# Substitutions in a minibinder against TadE

The target is the pilus assembly protein TadE from Yinghuangia soli.

Target sequence: MVLVLLLVVASSRLAGNRQELHDAAHQAARAASTTRDPASAQRRAGDIARAALSSAGVSCQRVTVVTDVSRFRPGGTVHVQVSCEVALHGLVPGMPGSRRLSASATSPVDAYRGAVGIASGQPGDSR

Starting binder sequence: HLITIITLRFLIRELIDDIKLLIKTIKEPAPDPDAEYLKRRRIKRLTKQIRINIIAIIIIIKENA

Predicted starting complex, target first:
């Protein structure tokens, strides 16, 4: 009985950690999409993702942030993948090993940078 | 016996940690719309998790009195 309850609680916490990871990836992608160059986008995404996970109370043994800037241009996109390695002993007492959680998000690059009126909900809406 | 005690300590510790984070999140000012959105989502998640931990603790106490 106790182990079943532990697994239910652990599953709920894992799902919550996934939601926080998705929110972190989205926030990182949005922040990266507002930077001026691909290198700054990668640094910003990593910094924002790590800060977001820390403030959400997600205990990651390792955080990996991969930022895809291959389409980093006005009207393009930036894609961020955030991975978190969660120690299983933090979810269920005495359980060895770890579980890898990942989430990703894509954000359009700001169109304000050249008055490129792409269908992103920008100036074309208010002409 | 011992397993029950260890499990209860673990669940109560998690509950306390979640409550501390919830209070911190509520007290944290939201300087922009992204922070406000994140704050609301985090409050929802923490409230759900706290409820689940409380239910599990109650069940364990009733089952293993």
């Amino acid at each position: 009985m106790v182990l079943v309850l532990l697994l239910v609680v652990a599953s709920s916490r894992l799902a919550g950690n996934r939601q926080e990871l998705h929110d972190a990836a989205h926030q990182a992608a949005r922040a990266a999409s507002t930077t001026r160059d691909p290198a700054s986008a990668q640094r910003r995404a990593g910094d924002i993702a790590r800060a977001a996970l820390s403030s959400a109370g997600v205990s990651c043994q390792r955080v990996t942030v991969v930022t895809d800037v291959s389409r980093f241009r006005p009207g393009g996109t930036v894609h961020v993948q955030v991975s978190c390695e969660v120690a299983l002993h933090g979810l269920v007492p005495g359980m060895p090993g770890s579980r890898r959680l990942s989430a990703s998000a894509t954000s359009p690059v700001d169109a304000y940078r050249g008055a490129v009126g792409i269908a992103s909900g920008q100036p074309g809406d208010s002409r | 016996h011992l397993i029950t005690i260890i499990t209860l300590r673990f669940l109560i510790r998690e509950l306390i940690d979640d409550i501390k984070l919830l209070i911190k999140t509520i007290k944290e000012p939201a300087p922009d719309p992204d922070a406000e959105y994140l704050k609301r989502r985090r409050i929802k998640r923490l409230t759900k998790q706290i409820r689940i931990n409380i239910i599990a603790i109650i069940i364990i106490i009733k089952e293993n009195a």

All structures and binding outcomes here are computational predictions, not measurements.

## Design 1: E14N+L21K

Problem: How does E14N+L21K, in the binder's helix 1, compare with the starting design?

Solution: It ranks lower, so the start remains the running best. Originally, binder E14 forms a salt bridge with target R13, and binder L21 grazes target S55, A56 and G57. The new complex cannot be modelled reliably, which leaves the cause open.

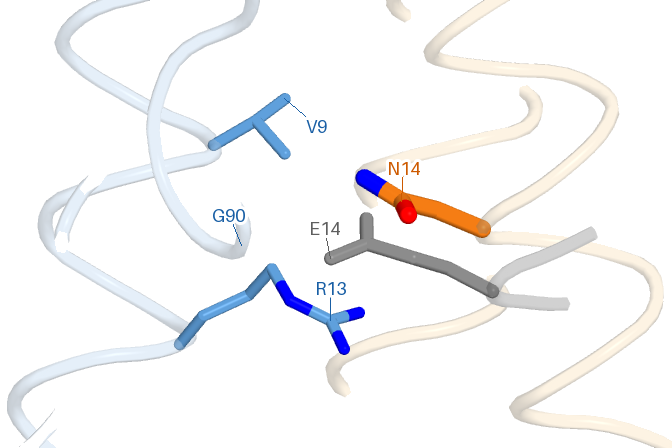
E14N, with the old side chain in gray, the new one in orange and target V9, R13 and G90 in blue. These views use one predicted model apiece and draw its polar contacts as dashes; the text goes by what most predictions agree on, which may be fewer bonds.

## Design 2: D34E+R42E

Problem: What does D34E+R42E do in helix 2?

Solution: It brings a large predicted loss. Binder D34 pairs with target R30, while binder R42 pairs with target E20 and contacts S55 and A56. The variant's placement is uncertain, but reversing the charge at position 42 could turn attraction to target E20 into repulsion.

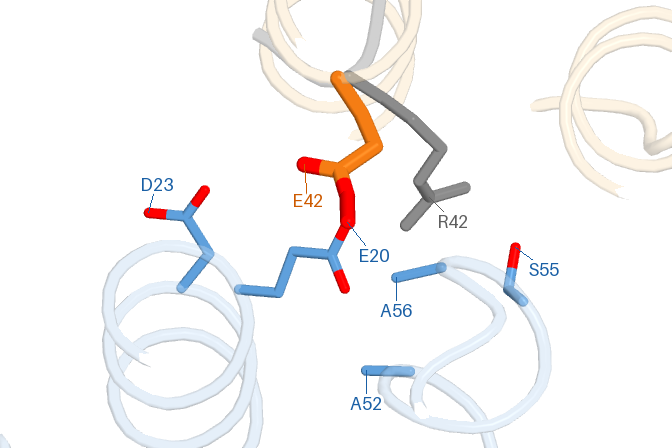
R42E beside target E20, D23, A52, S55 and A56.

## Design 3: R42E+E63P

Problem: How does R42E fare with E63P, near the end of helix 2?

Solution: This pair also ranks far lower. Binder E63 originally rests against target M1, and no dependable model shows what replaces that contact. Proline can disrupt a helix, although the charge reversal shared with design 2 makes R42E the likelier cause.

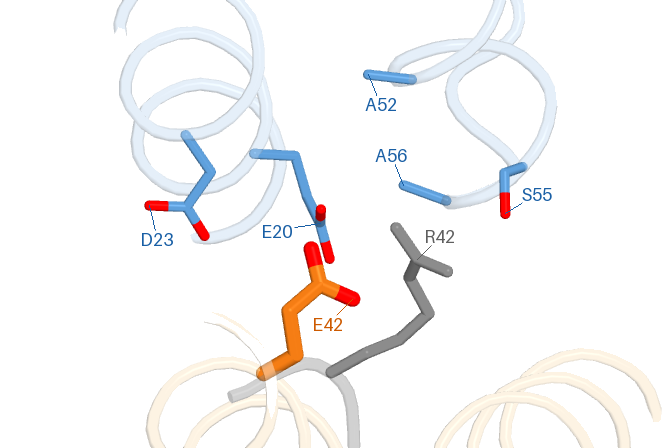
R42E with target E20, S55 and A56 nearby.

## Design 4: I3F+L38F

Problem: What happens when I3F+L38F puts a phenylalanine in each helix?

Solution: The predicted gain is large, and this design becomes the running best. Binder I3 only brushes target V2, whereas F3 packs against target V2, L3 and L6. Binder F38 keeps leucine's contact with target D23 and adds H26 and Q27. Elsewhere, binder I6 meets target P93. The rings plausibly cover more surface, but their contributions cannot be separated.

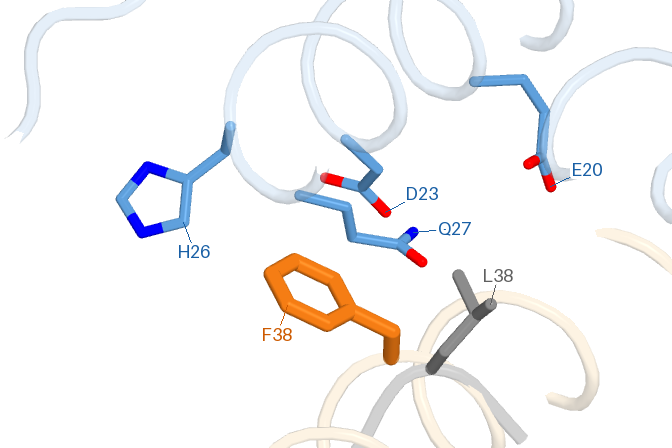
L38F beside target E20, D23, H26 and Q27.

## Design 5: L8I+F38R

Problem: How does L8I+F38R compare with the new running best?

Solution: It is predicted to be deleterious. Position 8 in helix 1 has no lasting target contact with either side chain. Binder R38 retains target Q27 but gives up D23 and H26, suggesting that a flat ring suits this patch better than a flexible, charged chain.

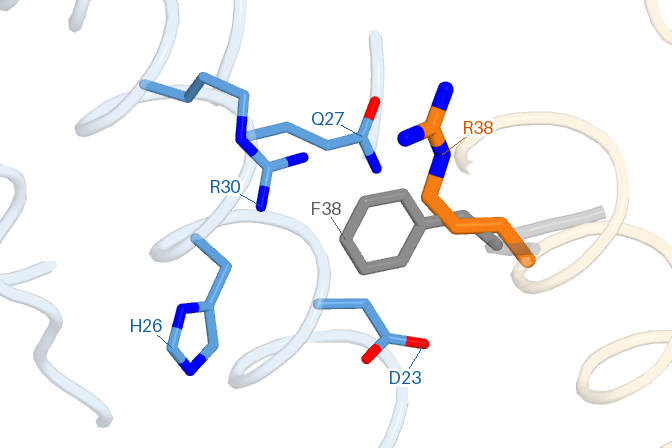
F38R among target D23, H26, Q27 and R30.

## Design 6: A56I+I60L

Problem: What follows from A56I+I60L, late in the binder's helix 2?

Solution: The design ranks lower. Binder I56 packs against target L5 and V9, which alanine hardly reaches, and binder L60 keeps target V2 and L5. However, other contacts disappear, including that of binder I52 with target V9. The added bulk may displace neighbouring packing.

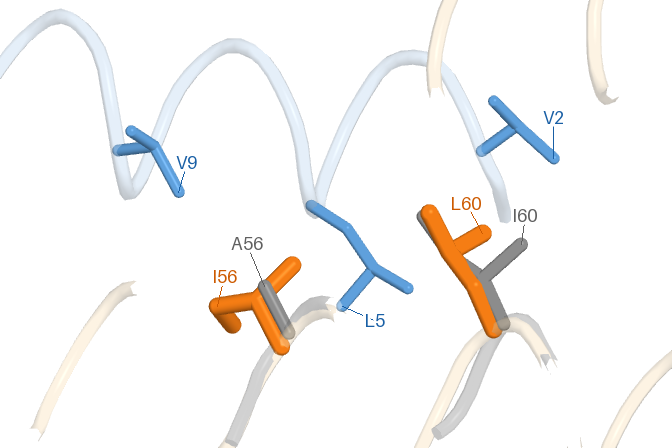
A56I+I60L facing target V2, L5 and V9.

## Design 7: R42T+Q49N

Problem: What is the effect of shortening two helix 2 side chains with R42T+Q49N?

Solution: It is expected to reduce affinity sharply. Binder T42 offers target E20 a hydrogen bond in place of a salt bridge. Binder Q49 hydrogen-bonds to target S12 and the R13 backbone, but N49 scarcely reaches either. Lost charge and lost reach probably both matter.

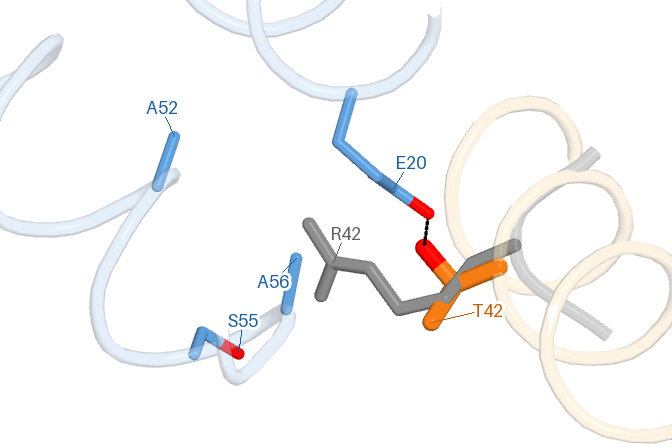
R42T near target E20, A52, S55 and A56.

## Design 8: R45Q+I59S

Problem: Where does R45Q+I59S, also in helix 2, rank?

Solution: It ranks far lower than the running best. Binder R45 forms salt bridges with target E20 and D23, while Q45 keeps only the packing against target Q19. Binder S59 still touches target L5, as isoleucine does. The missing charge beside an acidic patch is the more evident explanation, though serine is also less hydrophobic.

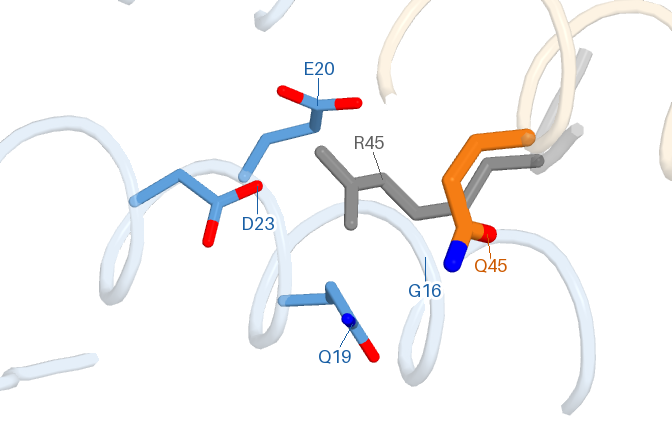
R45Q beside target G16, Q19, E20 and D23.

## Design 9: D18Y+R42A

Problem: What if D18Y+R42A replaces a charged residue in each helix?

Solution: A large predicted loss results. At binder position 18, a salt bridge to target R13 becomes a hydrogen bond. Binder A42 only skims target E20 and lacks arginine's contacts with target A52, S55 and A56. A new hydrogen bond from binder E28 to target S55 apparently cannot compensate.

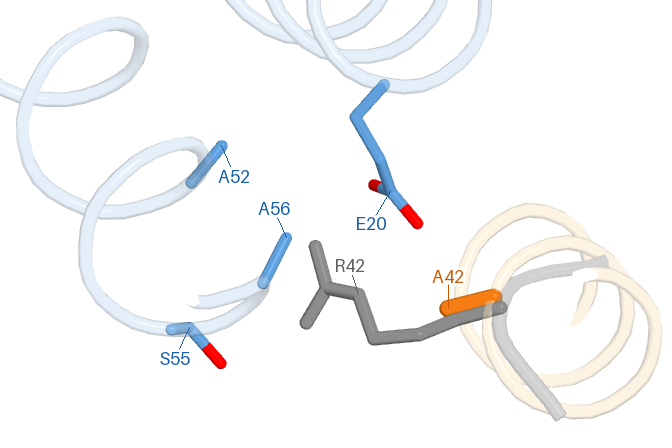
R42A with target E20, A52, S55 and A56.

## Design 10: E14Y+I60V

Problem: How does the binder respond to E14Y+I60V?

Solution: The pair is predicted to be strongly deleterious. Binder Y14 lies against target V9 and R13 without glutamate's salt bridge. The smaller binder V60 loses target V2 and nearly loses L5. Binder R45 also drops its salt bridge to target D23, so the cost may be spread across the interface.

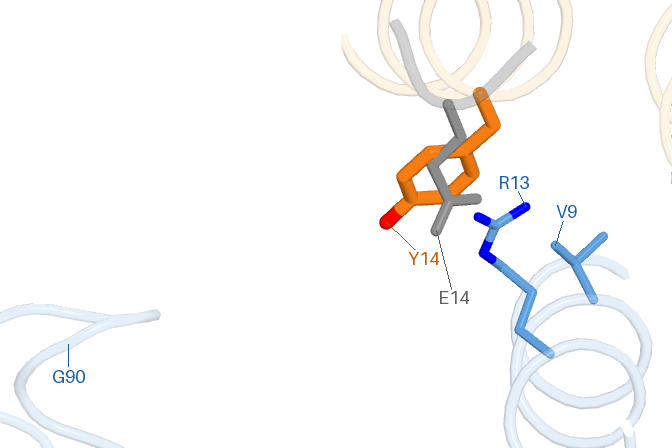
E14Y near target V9, R13 and G90.

## Design 11: Q49E+I60M

Problem: What does Q49E+I60M change in helix 2?

Solution: It gives a predicted loss. Binder M60 preserves the packing with target V2 and L5, but binder E49 loses the hydrogen bonds to target S12 and R13. A likely reason is that glutamine's amide can donate a hydrogen bond to a backbone carbonyl, which a carboxylate cannot.

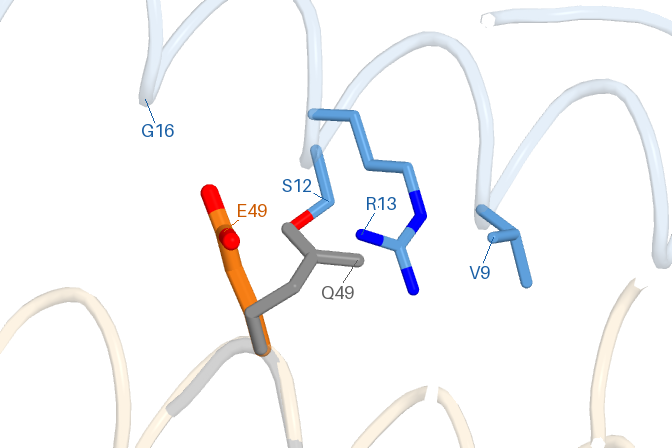
Q49E beside target V9, S12, R13 and G16.

## Design 12: L11Y+F38Q

Problem: How does L11Y+F38Q, with one substitution per helix, fare?

Solution: It ranks far lower. In the running best, binder L11 sits against target V9, and binder F38 covers target D23, H26 and Q27. Both replacements are more polar, but without a trustworthy model of the complex, contacts cannot explain the result.

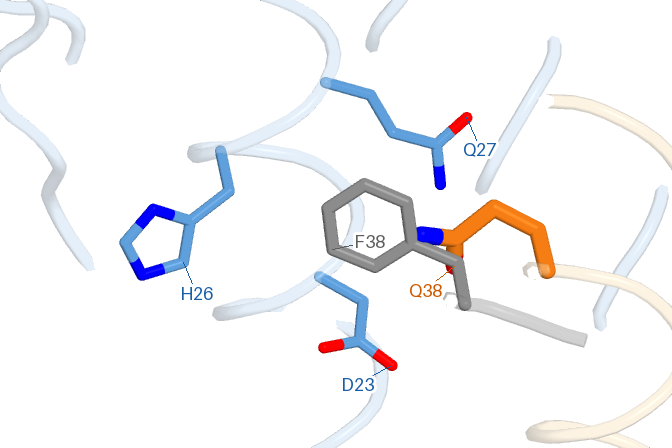
F38Q with target D23, H26 and Q27.

## Design 13: L21W+Q49A

Problem: What happens when L21W+Q49A enlarges one side chain and shrinks another?

Solution: The combination is expected to reduce affinity greatly. Binder W21 trades leucine's contact with target A56 for S54, S55 and G57. Binder A49 has no side-chain hydrogen bonds to offer target S12 and R13. That loss fits designs 7 and 11, though tryptophan may add its own cost.

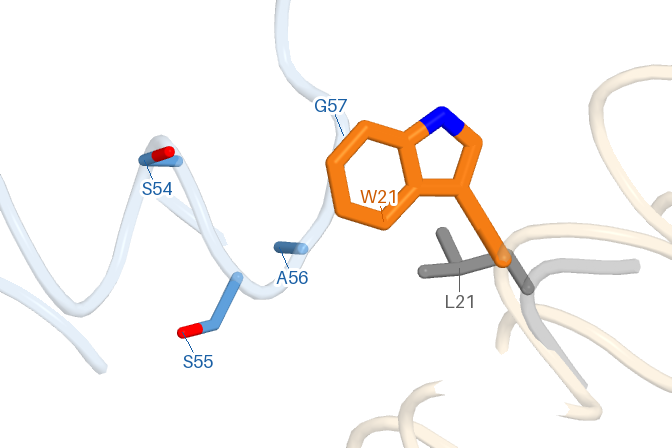
L21W alongside target S54, S55, A56 and G57.

## Design 14: F38R+R42K

Problem: What is the outcome of F38R+R42K, a turn apart in helix 2?

Solution: The predicted loss is large. Binder R38 again keeps only target Q27. Binder K42 hydrogen-bonds to target S55 but, despite its charge, makes no salt bridge with target E20. The drop exceeds that of design 5, which also carries F38R, suggesting that arginine's reach and shape matter at position 42.

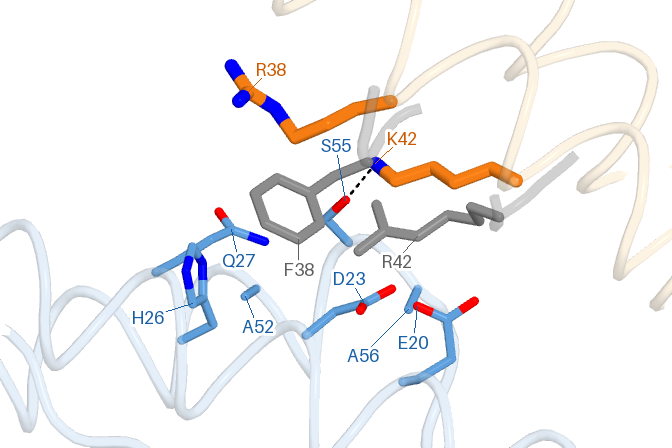
F38R+R42K among target E20, D23, H26, Q27 and S55.

## Design 15: L2H+T4V

Problem: What does L2H+T4V do at the start of helix 1?

Solution: It is predicted to be beneficial and becomes the running best. Binder position 2 has no persistent target contact before or after, and position 4 merely grazes target V2 in both cases. The contacts do not explain this gain.

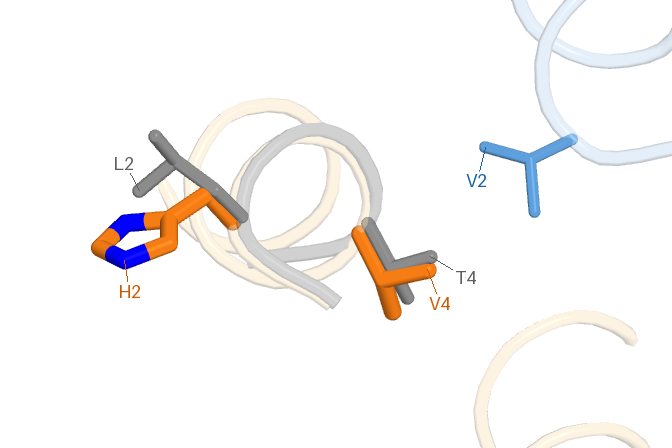
L2H+T4V near target V2.

## Design 16: T7S+E14Q

Problem: How does T7S+E14Q, in helix 1, compare with this running best?

Solution: It is predicted to be neutral and is not carried forward. Binder S7 keeps target L6 but loses V2. Binder Q14 still packs against target R13, exchanging the salt bridge for a hydrogen bond to the target G90 backbone. The charge at position 14 thus seems replaceable when another polar contact forms.

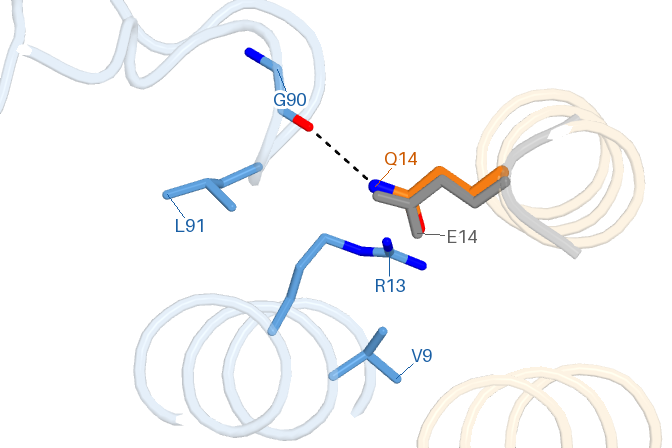
E14Q beside target V9, R13, G90 and L91.

## Design 17: L11Y+E63F

Problem: What comes of adding aromatic rings through L11Y+E63F?

Solution: The design ranks far lower. Binder F63 touches target M1, as glutamate does. Binder Y11 keeps target V9 and adds L6, but binder F3, T7 and F10 lose target L3, V2 and L6, respectively. Tyrosine may crowd its neighbours, which would also fit design 12.

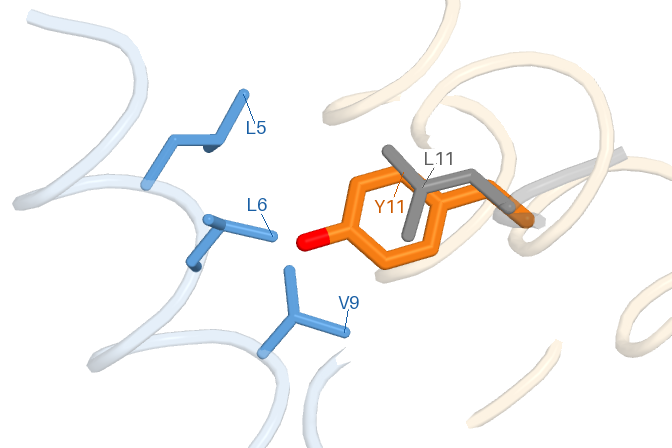
L11Y facing target L5, L6 and V9.

## Design 18: L21T+Q49Y

Problem: Where does L21T+Q49Y stand against the running best?

Solution: It is predicted to be strongly deleterious. Binder T21 retains little of leucine's contact with target A56. Binder Y49 packs against target R13 and G16 but lacks glutamine's hydrogen bonds. Bulk appears to be a poor replacement for that polar fit.

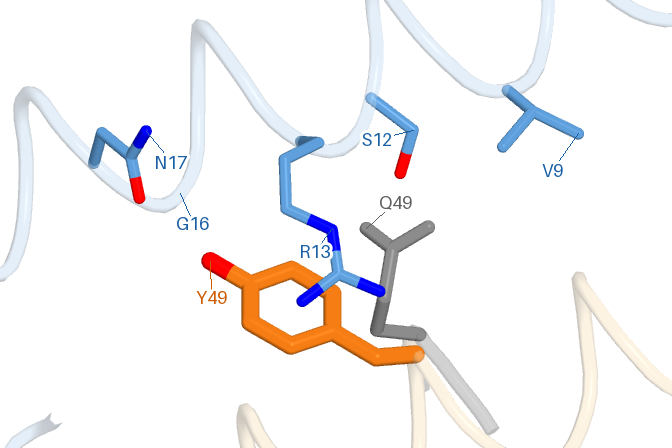
Q49Y among target V9, S12, R13, G16 and N17.

## Design 19: F3H+L11I

Problem: What is the effect of F3H+L11I in helix 1?

Solution: It ranks higher and becomes the running best. Binder F3 packs against target V2 and L3, whereas H3 only brushes V2, and binder I11 touches target V9 more lightly than leucine. Binder E14 loses its packing against target R13, while binder Q49 gains a hydrogen bond to the target V9 backbone. That bond may help, but the substituted residues' own contacts do not explain the gain.

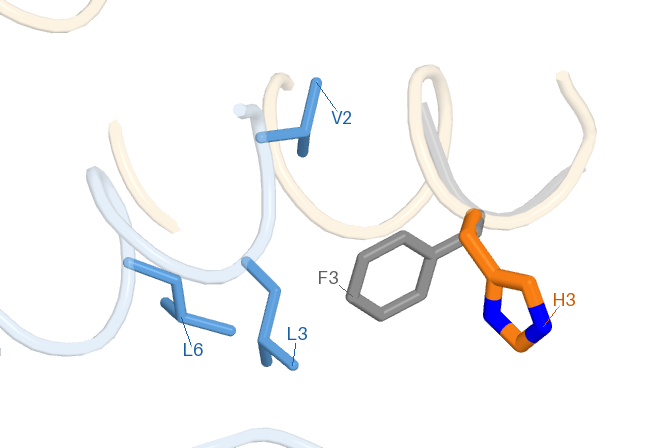
F3H near target V2, L3 and L6.

## The overall best: L2H+I3H+T4V+L11I+L38F

Design 19, which builds on designs 4 and 15, ranks far higher than the start, and its interface is predicted with confidence.

Final binder sequence: HHHVIITLRFIIRELIDDIKLLIKTIKEPAPDPDAEYFKRRRIKRLTKQIRINIIAIIIIIKENA

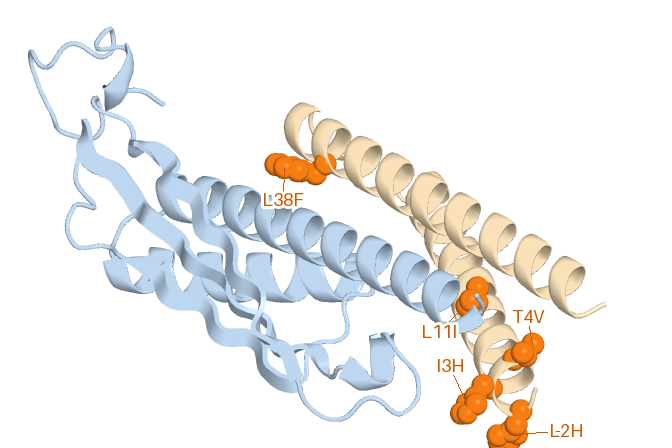
The final complex, with the target in pale blue, the binder in pale orange and side chains that differ from the start as orange spheres.

## What TadE wants from a binder

Because the substitutions come in pairs, preferences at single positions are inferences. In helix 2, the predictions favor arginines at 42 and 45 against the target's acidic E20 and D23 patch. They also favor glutamine at 49 for hydrogen bonds to target S12 and the nearby backbone, and phenylalanine at 38 across target D23, H26 and Q27. Binder D34 and R41 add salt bridges to target R30 and D23.

In helix 1, the favored designs face target R13 with binder E14 and D18, although glutamine seems tolerated at 14. Binder T7, F10, I52, I59 and I60 cover the target's hydrophobic V2, L5, L6 and V9, with F10 also reaching target L91 and P93. Medium-sized aliphatic side chains appear to suit binder positions 11 and 21.

The predictions disfavor replacing binder R42, even with lysine, as well as neutralizing R45, exchanging Q49 or making position 38 polar. They also argue against extra bulk at binder positions 11 and 56, where new contacts come with lost packing nearby.